# Reshaping a nanobody interface, change by change

The target is a carboxypeptidase regulatory-like domain-containing protein from Pirellulaceae, possibly a single domain of it. The site is a face of beta strands bordered by loops, many of them charged.

Target sequence: MLLVPGCFGGNGVPLGSVEGRVTKDGSPISDATVTFFPEEGRPSVGVTDSDGRYSLQFTRDLDGAMVGKHRVNITYGGRQAPPDASDPTRRAKPVKSIPRQDIDWPEDIEVSRSDNTIDFDF

Starting nanobody (VHH): QVQLVETGGGLVQAGGSLRLSCAASGNIFITYIMGWYRQAPGKQRELVAAILNSGSTNYADSVQGRFTISRDNAKNAVYLQMNSLTPEDTAVYFCNAIGYGGDLGKPLPDYWGQGTQVTVSS

This is the structural model for those sequences.
């Protein structure tokens, strides 16, 4: 199905919805950024919640990811809370966190036009 | 609120080089994906290059090996070094920021610059 051209990156491109869970040794990983890079084109991004669940967004208005093969990156840890807006002269308060982790998933991931549930466990 | 300003565009002969810069104003969280897109007359906007805060990159096939994206988080800036330019690279180039920091369950922050013209003559 062809969409009307004129929107950023999405209207003529088939998308599939993507959701899933990110775990390490069975434990959910919260606040992980999950990025799906298609072979060409705009990436899709999700952030895991407290249960380690994510769903991808392609643009502000379009959910999912481009249909096809993706490389996946998962980044978490090493975060600082942003500076308090009421006192911008103060430095960001450290947040207890694990050291930064940057995981390039070793396998390409296929996204189909339908609903996709894709979990990452490592 | 993030604002993005591109500089460095212009007219260049085929085989030449240009370096584009994107200065961001406002808060950019470490989870922002920065990128460059381009739009030639009569065509849809397409991804040129993207870079995660981790330094992981993705390039369109047409620019792989010729263009390099980089970021300097201390200067709140993103760069695109463009080498071996051809007339097919003629387009308006836009800086983009996609962010998830502090915005779980909300629409994807998706900011665009105004664009800078790159014209490659034969």
């Amino acid at each position: 199905m062809l969409l009307v051209p004129g929107c950023f990156g999405g209207n003529g491109v088939p998308l599939g919805s993507v959701e899933g869970r990110v775990t390490k040794d069975g434990s959910p990983i919260s606040d992980a950024t999950v990025t799906f890079f298609p072979e060409e084109g705009r990436p899709s991004v999700g952030v895991t919640d407290s249960d380690g669940r994510y769903s991808l967004q392609f643009t502000r208005d379009l959910d999912g990811a481009m249909v096809g093969k993706h490389r996946v990156n998962i980044t978490y840890g090493g975060r600082q809370a942003p500076p308090d807006a009421s006192d911008p002269t103060r430095r960001a308060k450290p947040v207890k966190s694990i050291p930064r982790q940057d995981i390039d998933w070793p396998e390409d991931i296929e996204v189909s036009r339908s609903d996709n549930t894709i979990d990452f466990d490592f | 609120q993030v604002q993005l300003v591109e500089t460095g565009g212009g007219l260049v002969q085929a085989g030449g080089s240009l370096r584009l810069s994107c200065a961001a104003s406002g808060n950019i969280f470490i989870t922002y994906i920065m990128g460059w897109y381009r739009q030639a007359p009569g065509k849809q906007r397409e991804l040129v290059a993207a870079i995660l805060n981790s330094g992981s990159t993705n390039y369109a096939d047409s620019v792989q090996g010729r263009f390099t994206i980089s970021r300097d988080n201390a200067k709140n800036a993103v760069y695109l070094q463009m080498n071996s330019l051809t007339p097919e690279d003629t387009a308006v180039y836009f800086c983009n920021a996609i962010g998830y920091g502090g915005d779980l369950g909300k629409p994807l922050p998706d900011y665009w610059g105004q664009g800078t013209q790159v014209t490659v003559s034969s």

Numbering is sequential along each chain and follows no antibody scheme. The target's strands present T35, F37, V45 and N73, while its loops supply F8, R42 and Q57. The nanobody meets them with its framework and its three binding loops, CDR1 to CDR3.

All structures and outcomes here are computed, so they are plausible but untested. Each variant is built on and compared with the incumbent, the best design so far.

## L52I

Binder L52, in CDR2, rests against target T35, F37 and N73. What happens when it becomes its isomer, isoleucine?

Prediction: The variant ranks higher and becomes the incumbent. I52 keeps the same partners, while binder Y32, A50 and S56 gain contacts with target T33, P43 and F37, respectively. Branching closer to the backbone may let the surrounding residues settle more snugly.

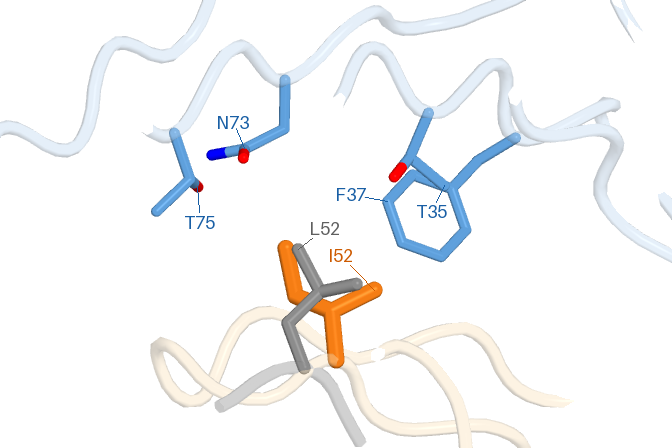
L52I, with the old side chain in gray, the new one in orange, and target T35, F37, N73 and T75 in blue. Throughout, dashed lines are the polar contacts of just the one model drawn; the text counts only contacts that most of the models share.

## G105W/D110S

In CDR3, G105 has no lasting target contact, and D110 forms a salt bridge with target R42. How does the binder fare with tryptophan and serine in their places?

Prediction: Computed binding goes down sharply, and the pair is dropped. No reliable binding arrangement emerges. Losing the charge pair is a plausible cause, though a bulky ring replacing flexible glycine could also distort the loop.

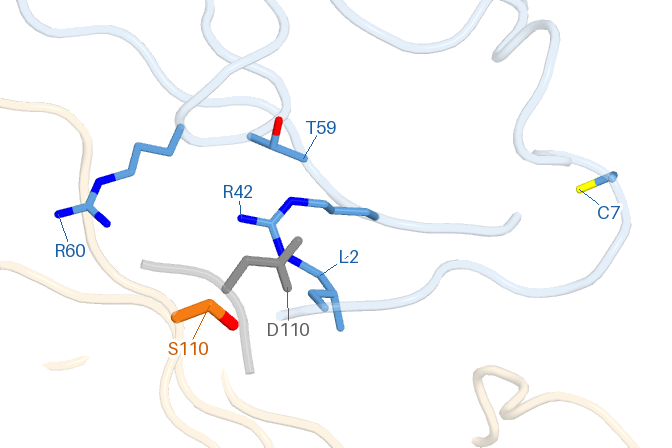
D110S, with target R42, T59 and R60.

## N53P/S54T

In CDR2, N53 grazes target T75 and R100, while S54 lies against target D102 and hydrogen-bonds to it. What do proline and threonine do here?

Prediction: The pair is expected to hurt, so the incumbent stays. T54 keeps the hydrogen bond, but the binder shifts, and its framework Y37 loses hold of target R42 despite new CDR3 contacts. Proline may constrain the loop awkwardly, although neither change is tested alone.

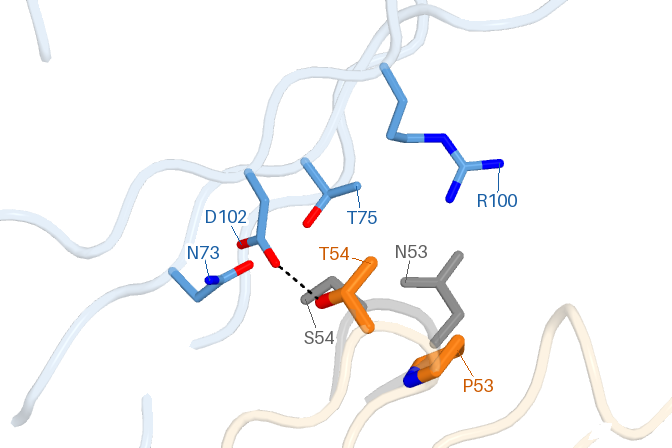
N53P/S54T, with target N73, T75, R100 and D102.

## I52H

Binder I52 touches target T35, F37 and N73. How does histidine compare?

Prediction: It ranks far lower, and isoleucine stays. The variant cannot be placed on the target with confidence. A flat, polar ring probably suits the spot beside target F37 much less than an aliphatic chain does.

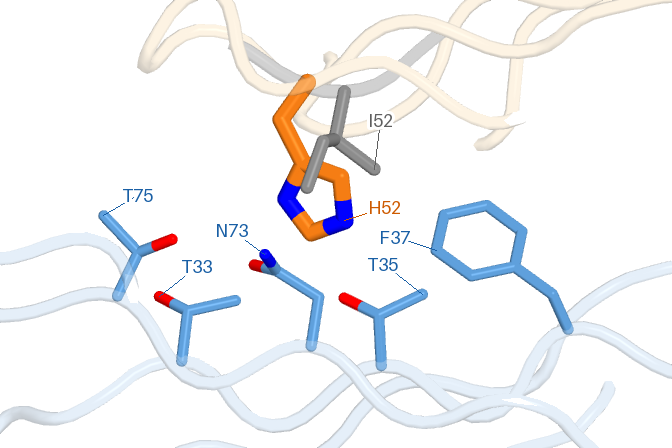
I52H, with target T35, F37 and N73.

## S56M/L108I

S56 in CDR2 touches target F37. L108 in CDR3 meets target V45 and V47, with a backbone hydrogen bond to Q57. What follows from methionine and isoleucine at these positions?

Prediction: Computed binding goes up, and both changes are carried forward. M56 reaches target R71 and D104 as well as F37, while I108 adds target G46 to its contacts. Methionine's long, pliable chain plausibly covers more of the strand surface, but either change could be responsible.

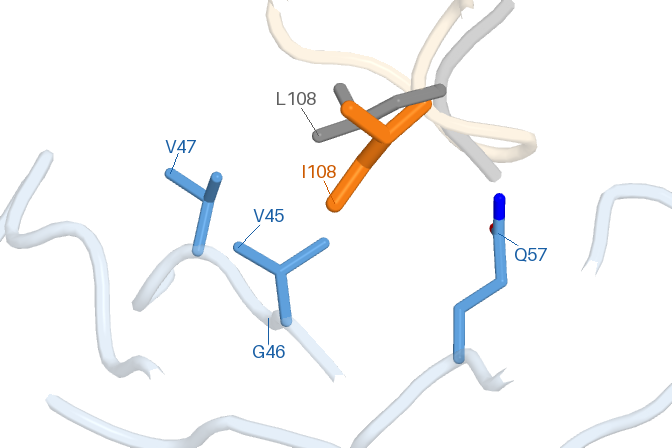
L108I, with target V45, G46, V47 and Q57.

## P107L

P107 in CDR3 only brushes target Q57 and R60. What is the effect of leucine?

Prediction: The change is predicted to be neutral and is not kept. L107 contacts target V45, Q57 and T59 and makes a backbone hydrogen bond to Q57. However, the binder moves, and its Y37 loses the hydrogen bond to target R42, so gains and losses may cancel.

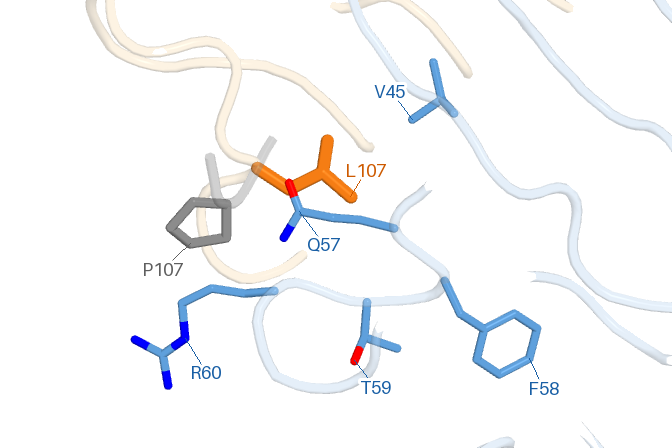
P107L, with target V45, Q57, T59 and R60.

## M56Y

Binder M56 lies across target F37, R71 and D104. How does tyrosine fare there?

Prediction: The variant ranks lower, leaving methionine in place. Y56 touches target F37 and R71 and hydrogen-bonds to R71, but no longer meets D104. A rigid ring may follow this surface less well, and an exposed hydrogen bond, competing with water, need not compensate.

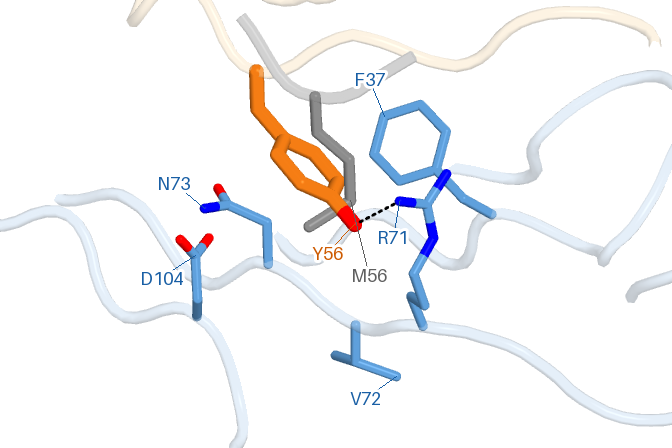
M56Y, with target F37, R71, N73 and D104.

## Y59R/N96K

Y59 in CDR2 makes glancing contact with target E39 and E40, as N96 in CDR3 does with target R42. What if both become positively charged?

Prediction: The pair is predicted to be strongly deleterious and is discarded. No dependable complex is found. K96 might repel target R42, or either change might disturb the nanobody's fold; the faint original contacts do not settle the matter.

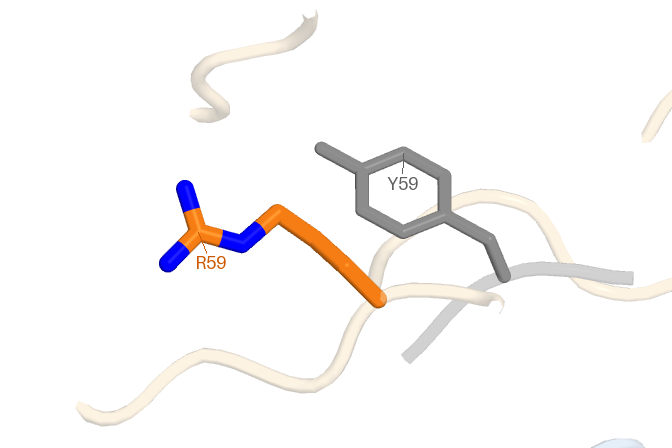
Y59R, with no target residue close enough to be drawn.

## N58F/Y100F

N58 in CDR2 touches target F37 and hydrogen-bonds to the backbone of target P38 and G41. Y100 in CDR3 leans on target R79. What does phenylalanine at both positions do?

Prediction: Computed binding goes down steeply, and the incumbent stands. F58 meets target F37 and R71, F100 has no stable partner, and the shifted binder loses contact between its M56 and target F37. The likeliest cost is the loss of asparagine's hydrogen bonds, though that change is not isolated.

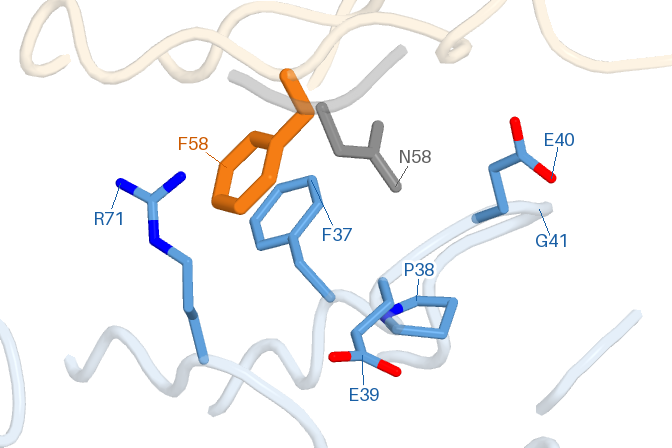
N58F, with target F37, P38, G41 and R71.

## Y32D/N53E

Y32 in CDR1 contacts target T33, and N53 in CDR2 skims target R100 and D102. How do two acidic replacements compare?

Prediction: The variant ranks about level and is set aside. D32 forms a salt bridge with target R79, and E53 with both R79 and R100, while binder Y100 leaves R79. These charge pairs may only just repay the cost of shedding water.

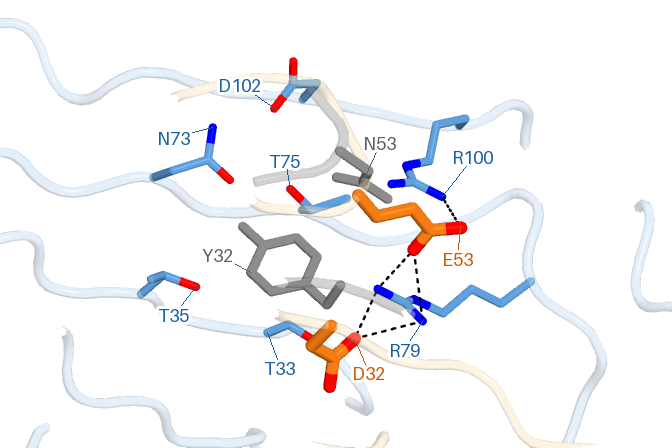
Y32D/N53E, with target T33, R79, R100 and D102.

## P107S

Binder P107 sits at the fringe of target Q57 and R60. What happens with a small, polar serine?

Prediction: Computed binding holds roughly steady, and proline stays. S107 only grazes target Q57. Taken with the leucine variant, this suggests a tolerant position.

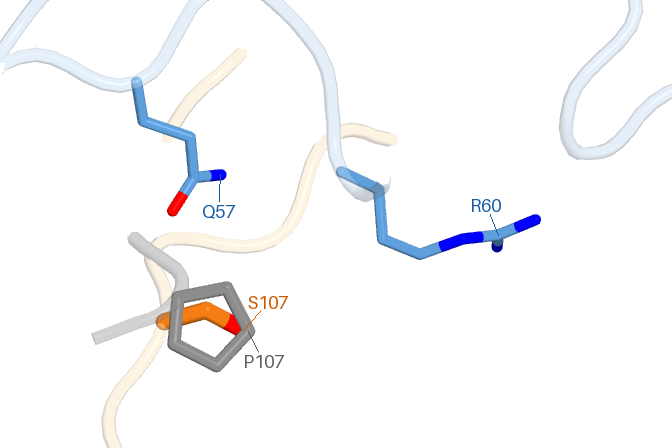
P107S, with target Q57 and R60.

## I52M/Y100D

In the incumbent, I52 contacts target F37 and N73, and Y100 contacts target R79. What comes of methionine and aspartate in their places?

Prediction: Together they are expected to make little difference, and neither is adopted. M52 covers target T35, F37 and N73, and D100 forms a salt bridge with target R79. Position 52 seems to accept another nonpolar chain, although opposing effects could be hidden in the pair.

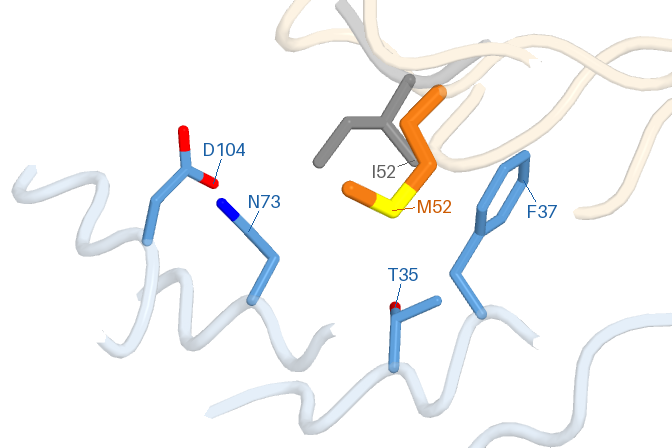
I52M, with target T35, F37, N73 and D104.

## K106T

K106 in CDR3 has no regular partner on the target. Does threonine alter the ranking?

Prediction: The variant ranks about the same, so lysine remains. T106 also finds no steady partner, which probably explains the indifference.

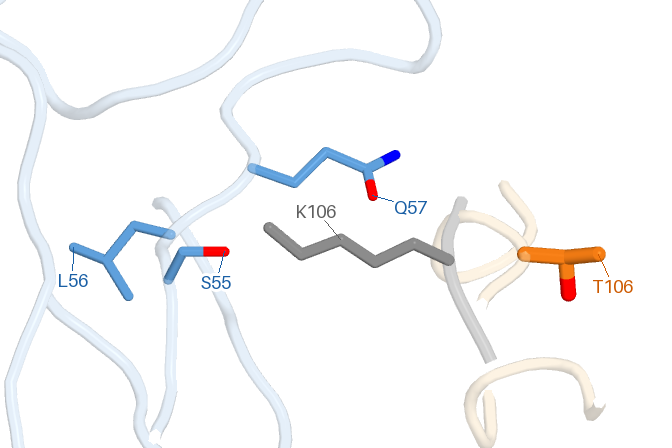
K106T, with target S55, L56 and Q57.

## I98V

I98 in CDR3 lightly touches target R42 and V45. What does valine, one carbon smaller, do?

Prediction: The change is predicted to be beneficial and joins the incumbent. V98 touches the same residues just as lightly, while binder Y100 loses target R79 and binder I108 loses target V45 and G46. The contacts do not explain the gain.

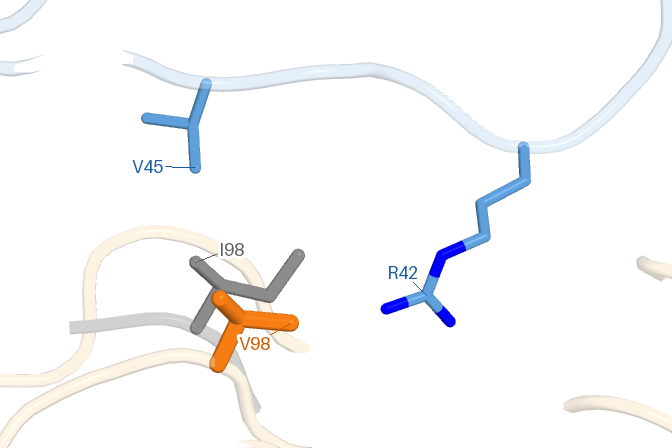
I98V, with target R42 and V45.

## G102R

G102 in CDR3 makes no sustained contact with the target. How does arginine fare?

Prediction: It is expected to hurt, and glycine is retained. R102 finds no lasting partner either, yet the binder shifts: its Y100 replaces its Y32 on target V45 and V47, and its I33 leaves target P43. Glycine may permit a loop shape that arginine disfavors.

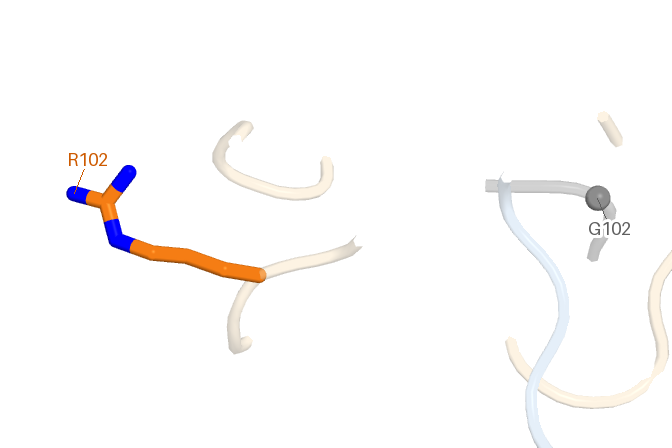
G102R, with the old binder laid onto the new pose and no target residue near enough to draw.

## Y100P

Binder Y100 now lacks a steady target contact. What follows if it becomes proline?

Prediction: Computed binding is essentially unchanged, and the incumbent stays. In a shifted arrangement, P100 meets target T33, V45 and V47, the very residues that binder Y32 gives up. One side chain appears simply to substitute for another.

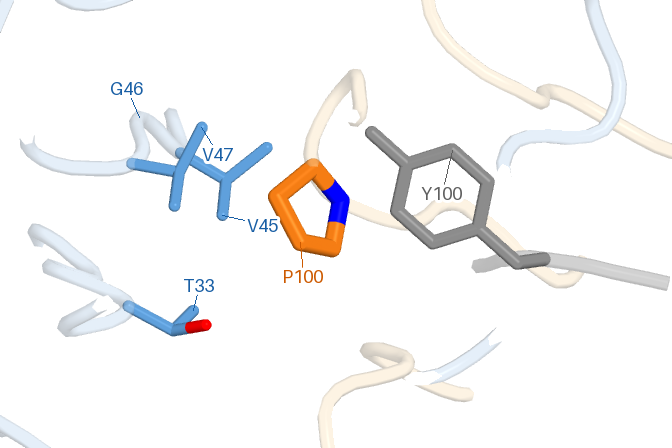
Y100P, with the old binder laid onto the new pose, beside target T33, V45, G46 and V47.

## Y32H/M56R

Binder Y32 covers target T33, V45 and V47, and binder M56 covers target F37, R71 and N73. What do histidine and arginine do in their places?

Prediction: The variant ranks far lower and is rejected. Its placement on the target is uncertain. Arginine would bring positive charge near target R71, and histidine may suit the valines poorly, so either could contribute.

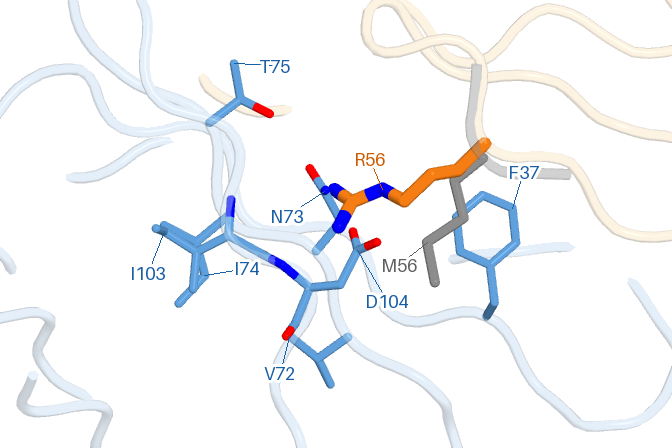
M56R, with the variant laid onto the earlier design's pose, beside target F37, N73 and D104.

## L52I/S56M/I98V/L108I

The best design overall carries these four changes. It ranks far higher than the starting nanobody, and its interface is predicted with confidence.

Final sequence: QVQLVETGGGLVQAGGSLRLSCAASGNIFITYIMGWYRQAPGKQRELVAAIINSGMTNYADSVQGRFTISRDNAKNAVYLQMNSLTPEDTAVYFCNAVGYGGDLGKPIPDYWGQGTQVTVSS

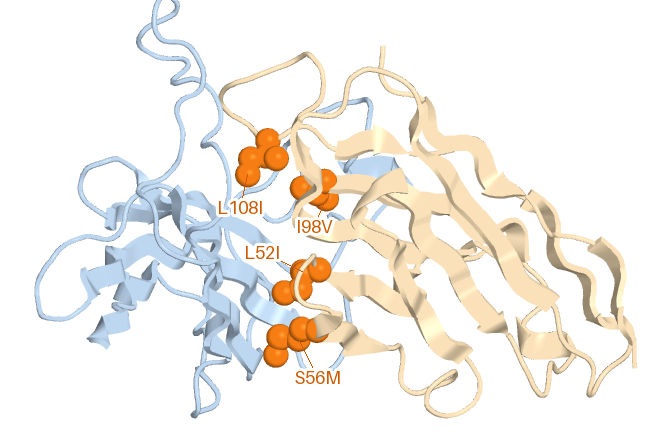
The final complex, with the target in pale blue, the binder in pale orange and side chains that differ from the start as orange spheres.

## What this target wants from a binder

The predictions favor nonpolar, non-aromatic side chains around target F37: isoleucine at binder position 52 and flexible methionine at 56. Beside them, they appear to favor N58, which hydrogen-bonds to the target's backbone. In CDR3, valine is preferred to isoleucine at 98, while the separate value of I108 is unknown.

The modelled interface also rests on binder Y37 and D110 holding target R42, binder Y32 and I33 covering the patch around target V45, and framework R45 and W112 meeting target F8. Binder positions 100, 106 and 107 look permissive, and variants adding salt bridges to target R79 or R100 bring no net predicted gain.

The predictions disfavor histidine at 52, tyrosine at 56 and arginine at 102. With less certainty, since the changes come in pairs, they argue against removing D110 or N58, placing proline at 53, or adding positive charge at 56, 59 or 96.